User: What chemical problem does this site on the SipL SPOCS domain-containing protein from Bacillota pose for a minibinder?

Reply: Leucines, valines and an isoleucine on its strands and loops lie beside glutamates, a lysine and exposed backbone. A binder has to cover the greasy patches while accommodating the polar groups among them. All structures and binding outcomes here are computed, and none has been checked by experiment.

User: The target is MVSTLKGLIEYEGTAQQLPKFSDPLAALKELNVEEIVDIPPTKPDIELILKVKSELVILSTKVIKTPIGKSLENQTLTGWKLIVEGELRQVVLYVADERCQSIHGAHFNVPFSTFIVLPPDFDETQCLTVEGYIEDIYAEQIGTRKIFKNITLLLVAQIS
The starting binder, our first baseline, is SEKALLRMIDLSTLIEQFRLYKEMGDERHARIRVNVIKRYMGGEYERMSDDAMDAWLEEYVRNQ

Predicted complex (target, then binder):
Amino acid sequence: MVSTLKGLIEYEGTAQQLPKFSDPLAALKELNVEEIVDIPPTKPDIELILKVKSELVILSTKVIKTPIGKSLENQTLTGWKLIVEGELRQVVLYVADERCQSIHGAHFNVPFSTFIVLPPDFDETQCLTVEGYIEDIYAEQIGTRKIFKNITLLLVAQIS
Amino acid sequence: SEKALLRMIDLSTLIEQFRLYKEMGDERHARIRVNVIKRYMGGEYERMSDDAMDAWLEEYVRNQ
Repeated sequence: MVSTLKGLIEYEGTAQQLPKFSDPLAALKELNVEEIVDIPPTKPDIELILKVKSELVILSTKVIKTPIGKSLENQTLTGWKLIVEGELRQVVLYVADERCQSIHGAHFNVPFSTFIVLPPDFDETQCLTVEGYIEDIYAEQIGTRKIFKNITLLLVAQIS
Repeated sequence: SEKALLRMIDLSTLIEQFRLYKEMGDERHARIRVNVIKRYMGGEYERMSDDAMDAWLEEYVRNQ
């Protein structure tokens, strides 16, 4: 039996290659952003999904310090985290469940919040840049107006 | 507009999805893909009957 649910929907927004990492200068985080969304009330029911496009946008970052077990030592100890706030800007193209089988687009903004663990020798004077990559997009119609989505992300913090 | 939405879709993907639905024996959804492809290509293709376009697409994918 051949099964490829990915081949029944076109996906746009995944990275073709992930970057190569410099071990001492990068901190990484992988996460899934999962949501069930409804087609807006002004749009018709879904017959089938044609395409899902997702764009990753980093909105803000903030360094925080968190406890590291039984004691906090000097600033060379782990407990440093980079809070990352972002959103996935998505378009779902679909064929409507109606006689003319019209094509519609529904737009969604899916916020996410996560953190990246920074190295134990992190110094607050260091510069941080964050890059995000979409590793995978999955969508499944689960109702006449409901879509399950799961987006797998990679976030990379470069410290300099 | 529908034209702007169609420009977001990759034709080769639509054709591959038609092939996959045919492989699954899902004629209903294969026919819906025929309709989308006709509107994508426009012109004389949009004026073809669904049966004629379905046959054309079947021949096209067979020769891949």
Tell me whether Q to M at position 17 of the binder leaves it binding better or worse.

Reply: Far worse, by prediction. Q17, on the second helix, rests against the target's L8 and hydrogen-bonds to its backbone. Methionine cannot replace that amide, which may be why this design has no reliable pose.

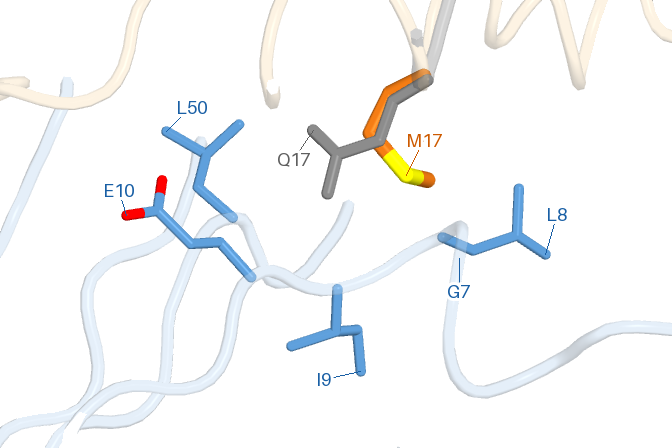
Q to M at position 17, overlaid on the baseline pose near target L8, I9 and L50, with the old side chain gray, the new orange and the target blue. Here and below, any dashes link polar atoms that lie close in one sampled model; only those that persist from model to model count as bonds in the text.

User: Following M to R at position 24, how does the binder compare with the baseline?

Reply: It is predicted to bind comparably. Both side chains reach target L8 from the second helix, arginine presumably using its hydrocarbon stem. The baseline keeps M24.

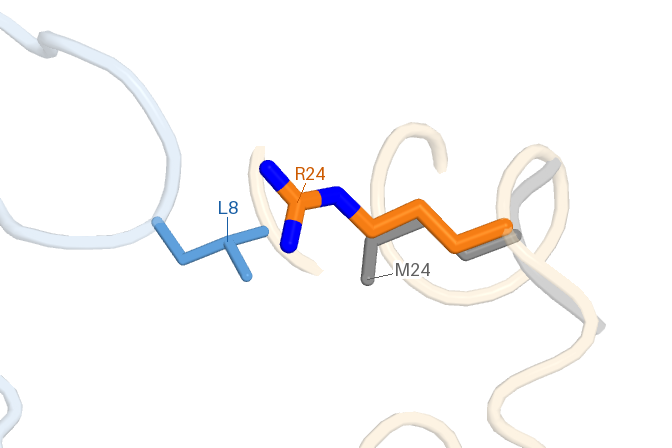
M to R at position 24, beside target L8.

User: Is Q to L at position 17, with R to V at position 39, an upgrade?

Reply: No, a large predicted downgrade, with no dependable pose. Q17 bonds to the backbone of target L8, and R39, on the third helix, to that of target Q101. Neither nonpolar replacement can do so, though their effects cannot be separated.

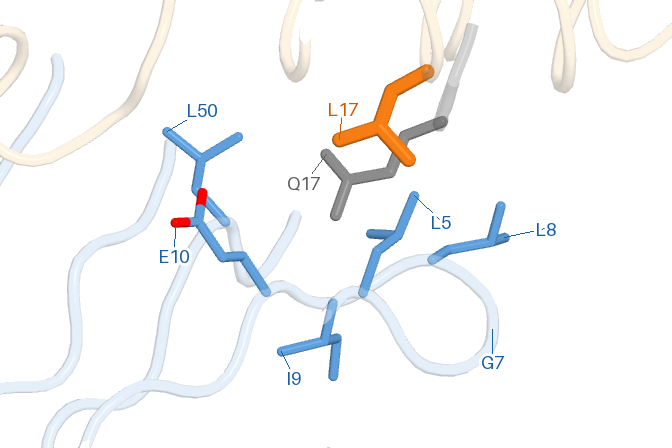
Q to L at position 17, near target L5, L8 and L50.

User: Gain, loss or no change from Q to V at position 17 and R to Y at position 28?

Reply: A large predicted loss, and the placement is uncertain. Valine lacks the amide that reaches target L8, while tyrosine cannot form the salt bridge between the third helix's R28 and target E47. Either could be responsible.

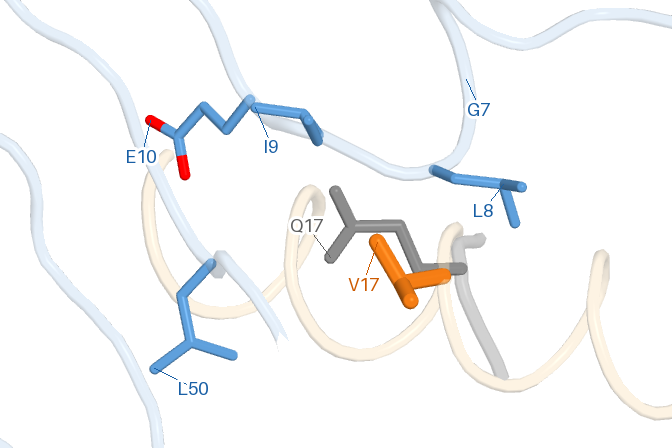
Q to V at position 17, overlaid on the baseline pose near target L8, I9 and L50.

User: Tell me whether E to Y at position 2, with Q to L at position 17, leaves the binder holding the target more or less tightly than the baseline does.

Reply: Much less tightly, according to the prediction, which yields no convincing pose. E2, on the first helix, only grazes target S102 and I103. Losing the Q17 hydrogen bond again is a plausible cause, but the tyrosine may contribute.

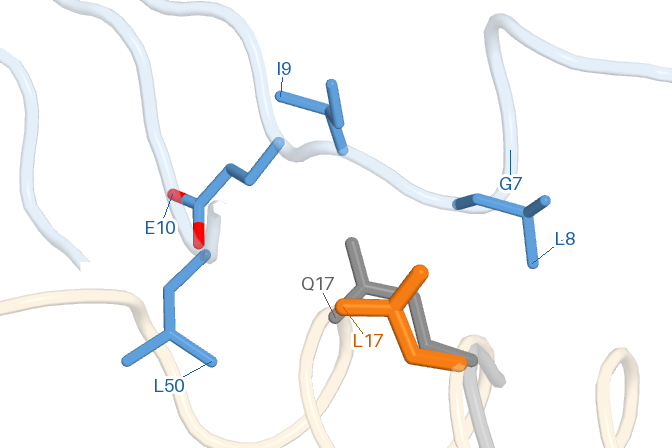
Q to L at position 17, overlaid on the baseline pose near target L8, E10 and L50.

User: How does the binder compare after L to P at position 6 and R to K at position 39?

Reply: It is expected to bind far worse, without a settled pose. Binder L6 lies against target I103, and proline could distort its helix. Lysine keeps the charge of R39 but may miss the target's Q101 backbone. Neither change is isolated.

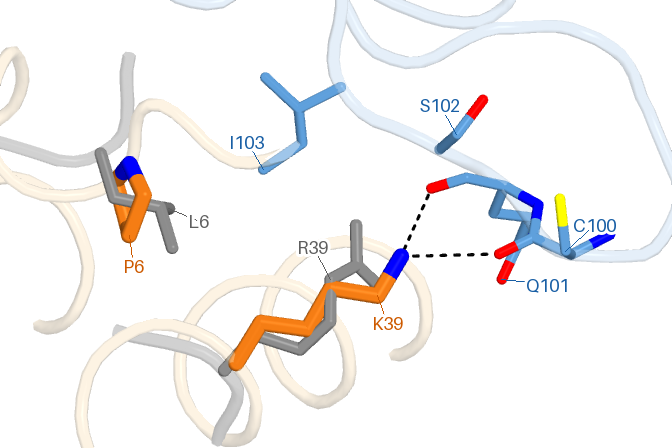
L to P at position 6 and R to K at position 39, near target C100 to I103.

User: Is V to I at position 36 an upgrade?

Reply: No, more of a predicted sidegrade. Either residue meets target L50 and I103 from the third helix, so the extra carbon finds no new partner. Elsewhere, binder L5 loses target L93 and binder M8 loses target V91. V36 stays.

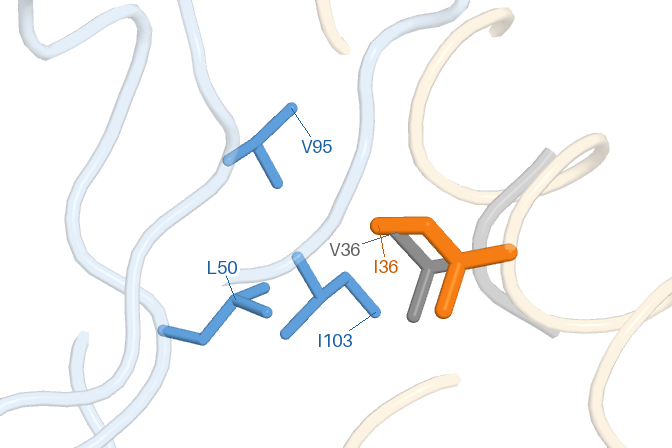
V to I at position 36, beside target L50, V95 and I103.

User: Gain, loss or no change from W to F at position 56?

Reply: Essentially no change is predicted. Neither ring, on the fourth helix, makes lasting contact with the target. Binder I9 picks up target L50 without evident benefit, and W56 is retained.

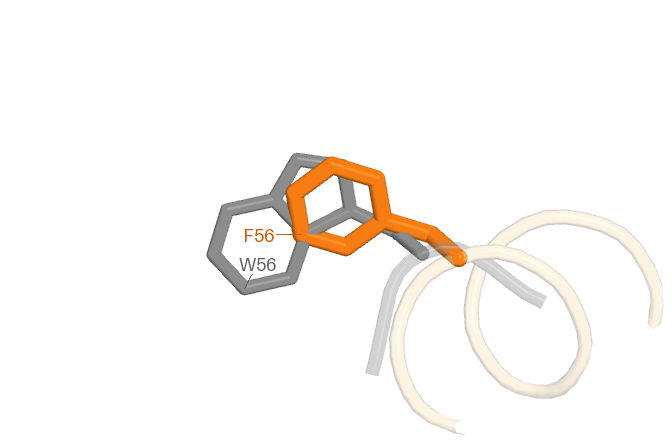
W to F at position 56, with no target residue close enough to draw.

User: Tell me whether L to M at position 5, with I to E at position 32, helps or hurts.

Reply: It is predicted to hurt badly, leaving the pose unresolved. Binder L5 sits against target L93, I103 and H104, and binder I32 against target E47, L48 and V95. Glutamate would bring a negative charge beside an acid and two greasy residues, a likely problem, although the methionine could also matter.

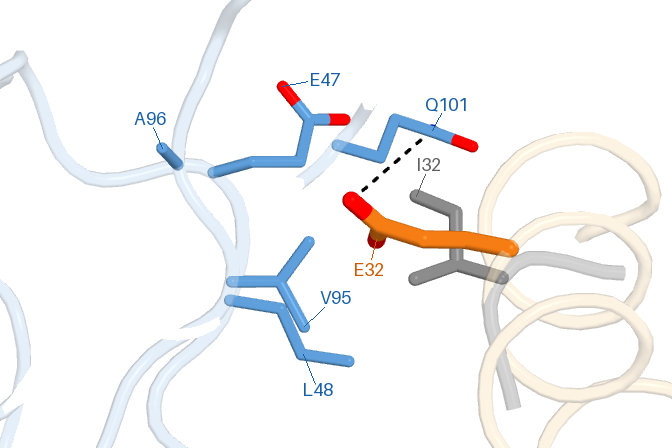
I to E at position 32, near target E47, L48 and V95.

User: Following E to S at position 2, how does the binder compare?

Reply: It is predicted to bind worse, and its pose becomes doubtful. E2 only brushes target S102 and I103, so the contacts do not explain this.

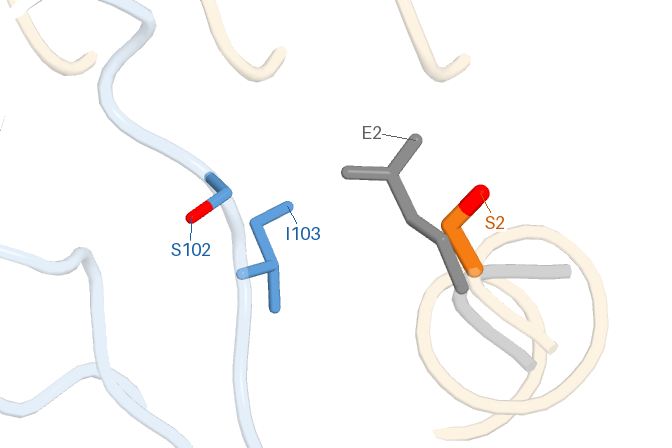
E to S at position 2, near target S102 and I103.

User: Is Q to R at position 17 an upgrade?

Reply: No, a predicted downgrade, again without a trustworthy pose. Arginine can donate hydrogen bonds, but it is longer and charged. In this baseline, glutamine's particular fit to target L8 seems hard to replace.

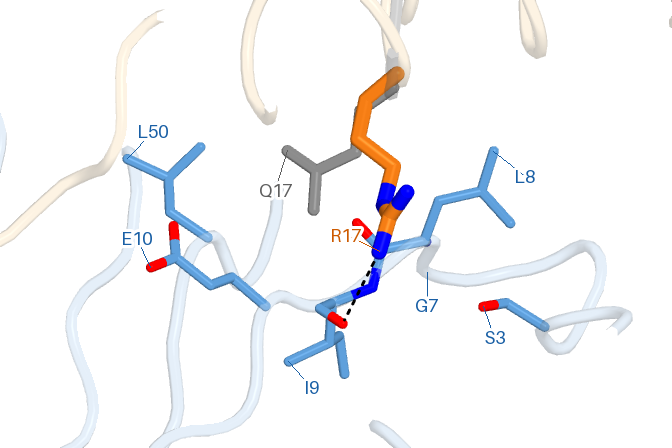
Q to R at position 17, near target L8, E10 and L50.

User: Gain, loss or no change from T to S at position 13?

Reply: A large predicted gain. T13, on the second helix, simply leans on target E10. Serine keeps that contact, adds a hydrogen bond to it and also touches target L5. Shedding the methyl group perhaps lets the hydroxyl orient better. Binder I9 gains target L50, while binder L5 and M8 lose target L93 and V91, respectively. This design becomes the baseline.

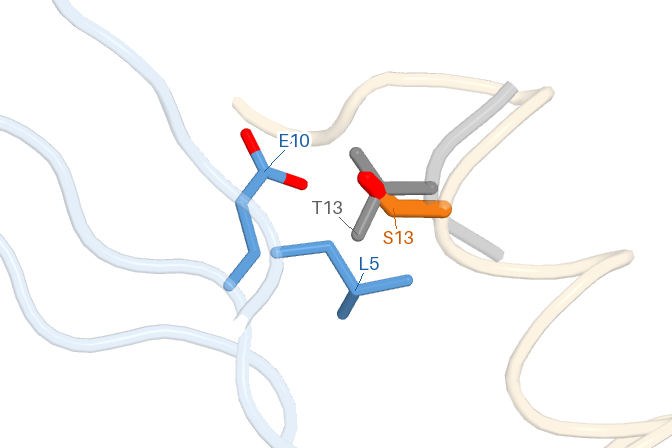
T to S at position 13, beside target L5 and E10.

User: With D to K at position 10, does the design bind better or worse than this new baseline?

Reply: Far worse, as modelled, with no clear pose. D10, in the loop after the first helix, makes a backbone hydrogen bond to target E10. A positive charge near that glutamate looks attractive, and lysine has the same backbone groups, so the contacts leave this result unexplained.

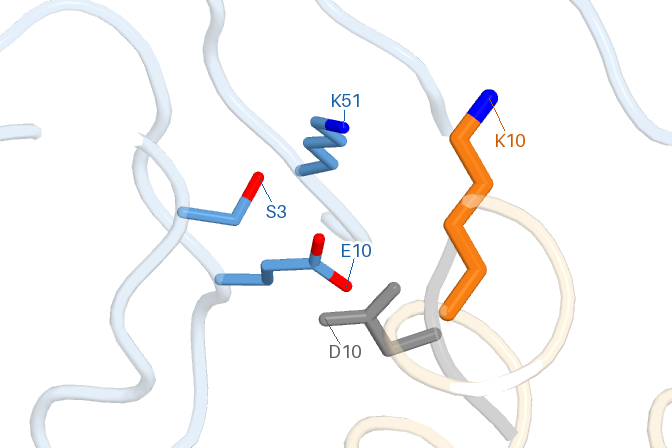
D to K at position 10, overlaid on the baseline pose near target S3, E10 and K51.

User: How does the binder compare following R to L at position 33?

Reply: It is predicted to bind far better. R33, on the third helix, hydrogen-bonds to the backbone of target L8, whereas leucine nestles against target L48. Binder L14 also gains target L50, though binder R39 loses a bond to the backbone of target C100. Covering these leucines appears to be worth more than the lost bonds. The baseline now carries S13 and L33.

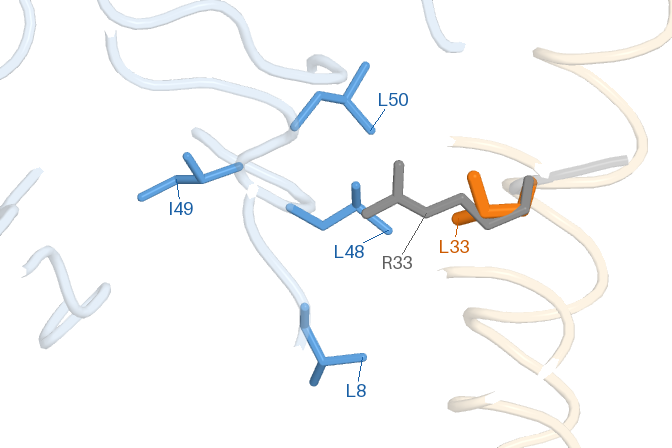
R to L at position 33, near target L8, L48 and L50.

User: Is E to D at position 2 an upgrade?

Reply: No, the prediction is a sidegrade. In the current baseline, E2 touches target I103 and hydrogen-bonds to its backbone. The shorter aspartate keeps only the touch, suggesting that this bond is dispensable. E2 stays.

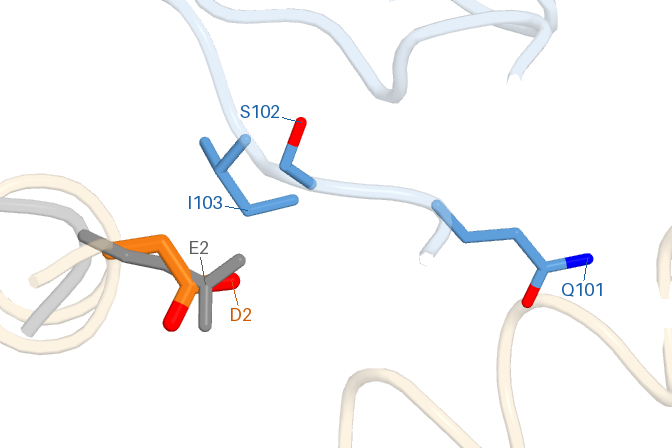
E to D at position 2, near target Q101, S102 and I103.

User: Gain, loss or no change from E to F at position 2 and L to W at position 33?

Reply: A heavy computed loss, with no credible pose. Phenylalanine removes the acid beside target I103, and tryptophan may be too bulky where L33 meets target L48. The blame could lie with either or both.

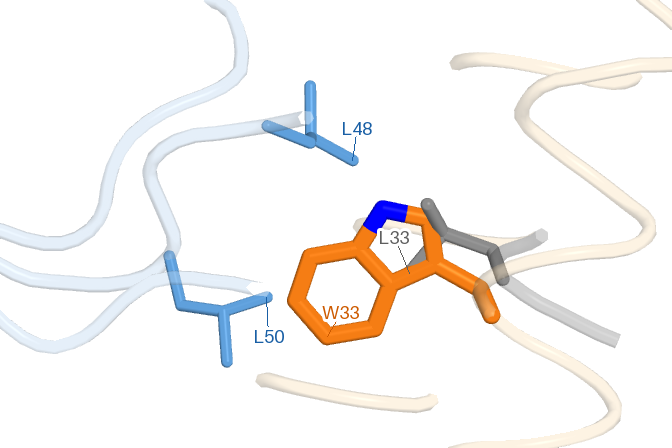
L to W at position 33, near target L48 and L50.

User: Tell me whether D to Y at position 10, with Q to M at position 17, leaves the design binding better or worse than the baseline.

Reply: Better, by prediction, and both changes enter the baseline. Y10 keeps the backbone bond to target E10, removes the like charge beside it and reaches target S3. By now Q17 touches target L5 and L8 and bonds to the backbones of target L8 and L50. M17 trades those bonds for nonpolar contact with target L5, L8, I9 and L50.

Elsewhere, binder M8 regains target V91 and binder I9 meets target E10. Binder H29 loses its bond to target E47, and binder I32 leaves target L48 and Q101. Since M17 alone fares so poorly in the starting binder, its value probably depends on Y10, S13 or L33. Neither change can be credited separately.

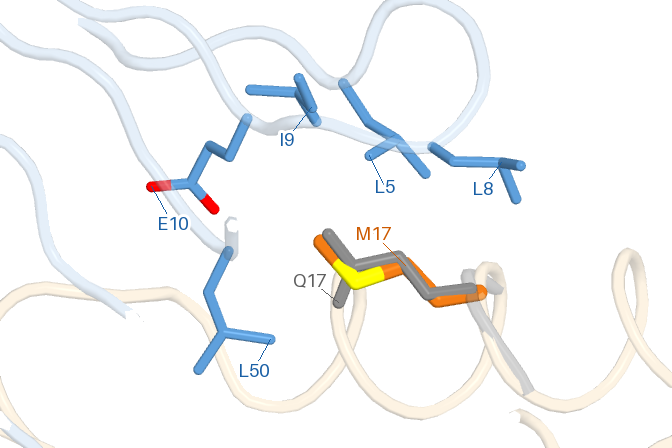
Q to M at position 17, among target L5, L8, I9, E10 and L50.

User: Which design is best overall?

Reply: That last one, with Y10, S13, M17 and L33. It is predicted to bind far better than the start, with a confidently modelled interface.
Its sequence is SEKALLRMIYLSSLIEMFRLYKEMGDERHARILVNVIKRYMGGEYERMSDDAMDAWLEEYVRNQ

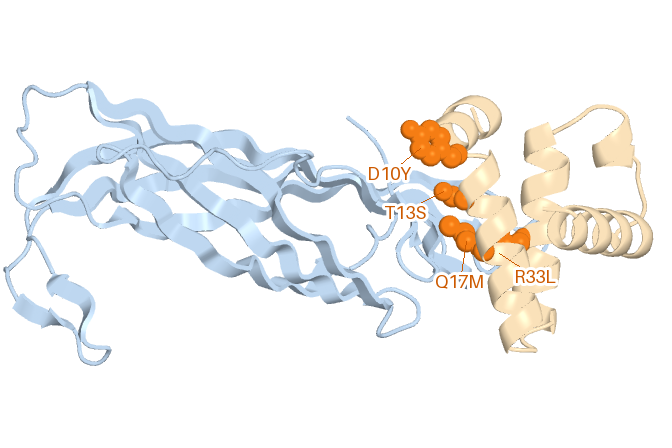
The final complex, with the target pale blue, the binder pale orange and the side chains that differ from the start as orange spheres.

User: What does this target want from a binder?

Reply: The predictions favor broad nonpolar coverage with a few well-placed polar anchors. Binder L5, L6, M8, I9, I32 and V36 cover the target's strands around V91, L93, V95 and I103. Binder L14, M17, L20, Y21 and M24 cover the region of target L5, L8 and L50. The anchors are backbone bonds from binder positions 8 and 10 to target K51 and E10, binder R28 pairing with target E47, and binder R39 reaching the target's Q101 backbone.

On the binder, the clearest predicted preferences are a small hydroxyl at position 13 and leucine over arginine at 33. Position 17 favors glutamine in the starting context, with methionine succeeding only alongside Y10, S13 and L33. Position 2 does best with an acid among the residues tried, while 24, 36 and 56 tolerate the substitutions seen here.

The predictions argue against lysine at 10, serine at 2 and replacing Q17 in the otherwise unchanged binder. Proline at 6, an acid at 32 and tryptophan at 33 also look best avoided, though each appears only alongside another change.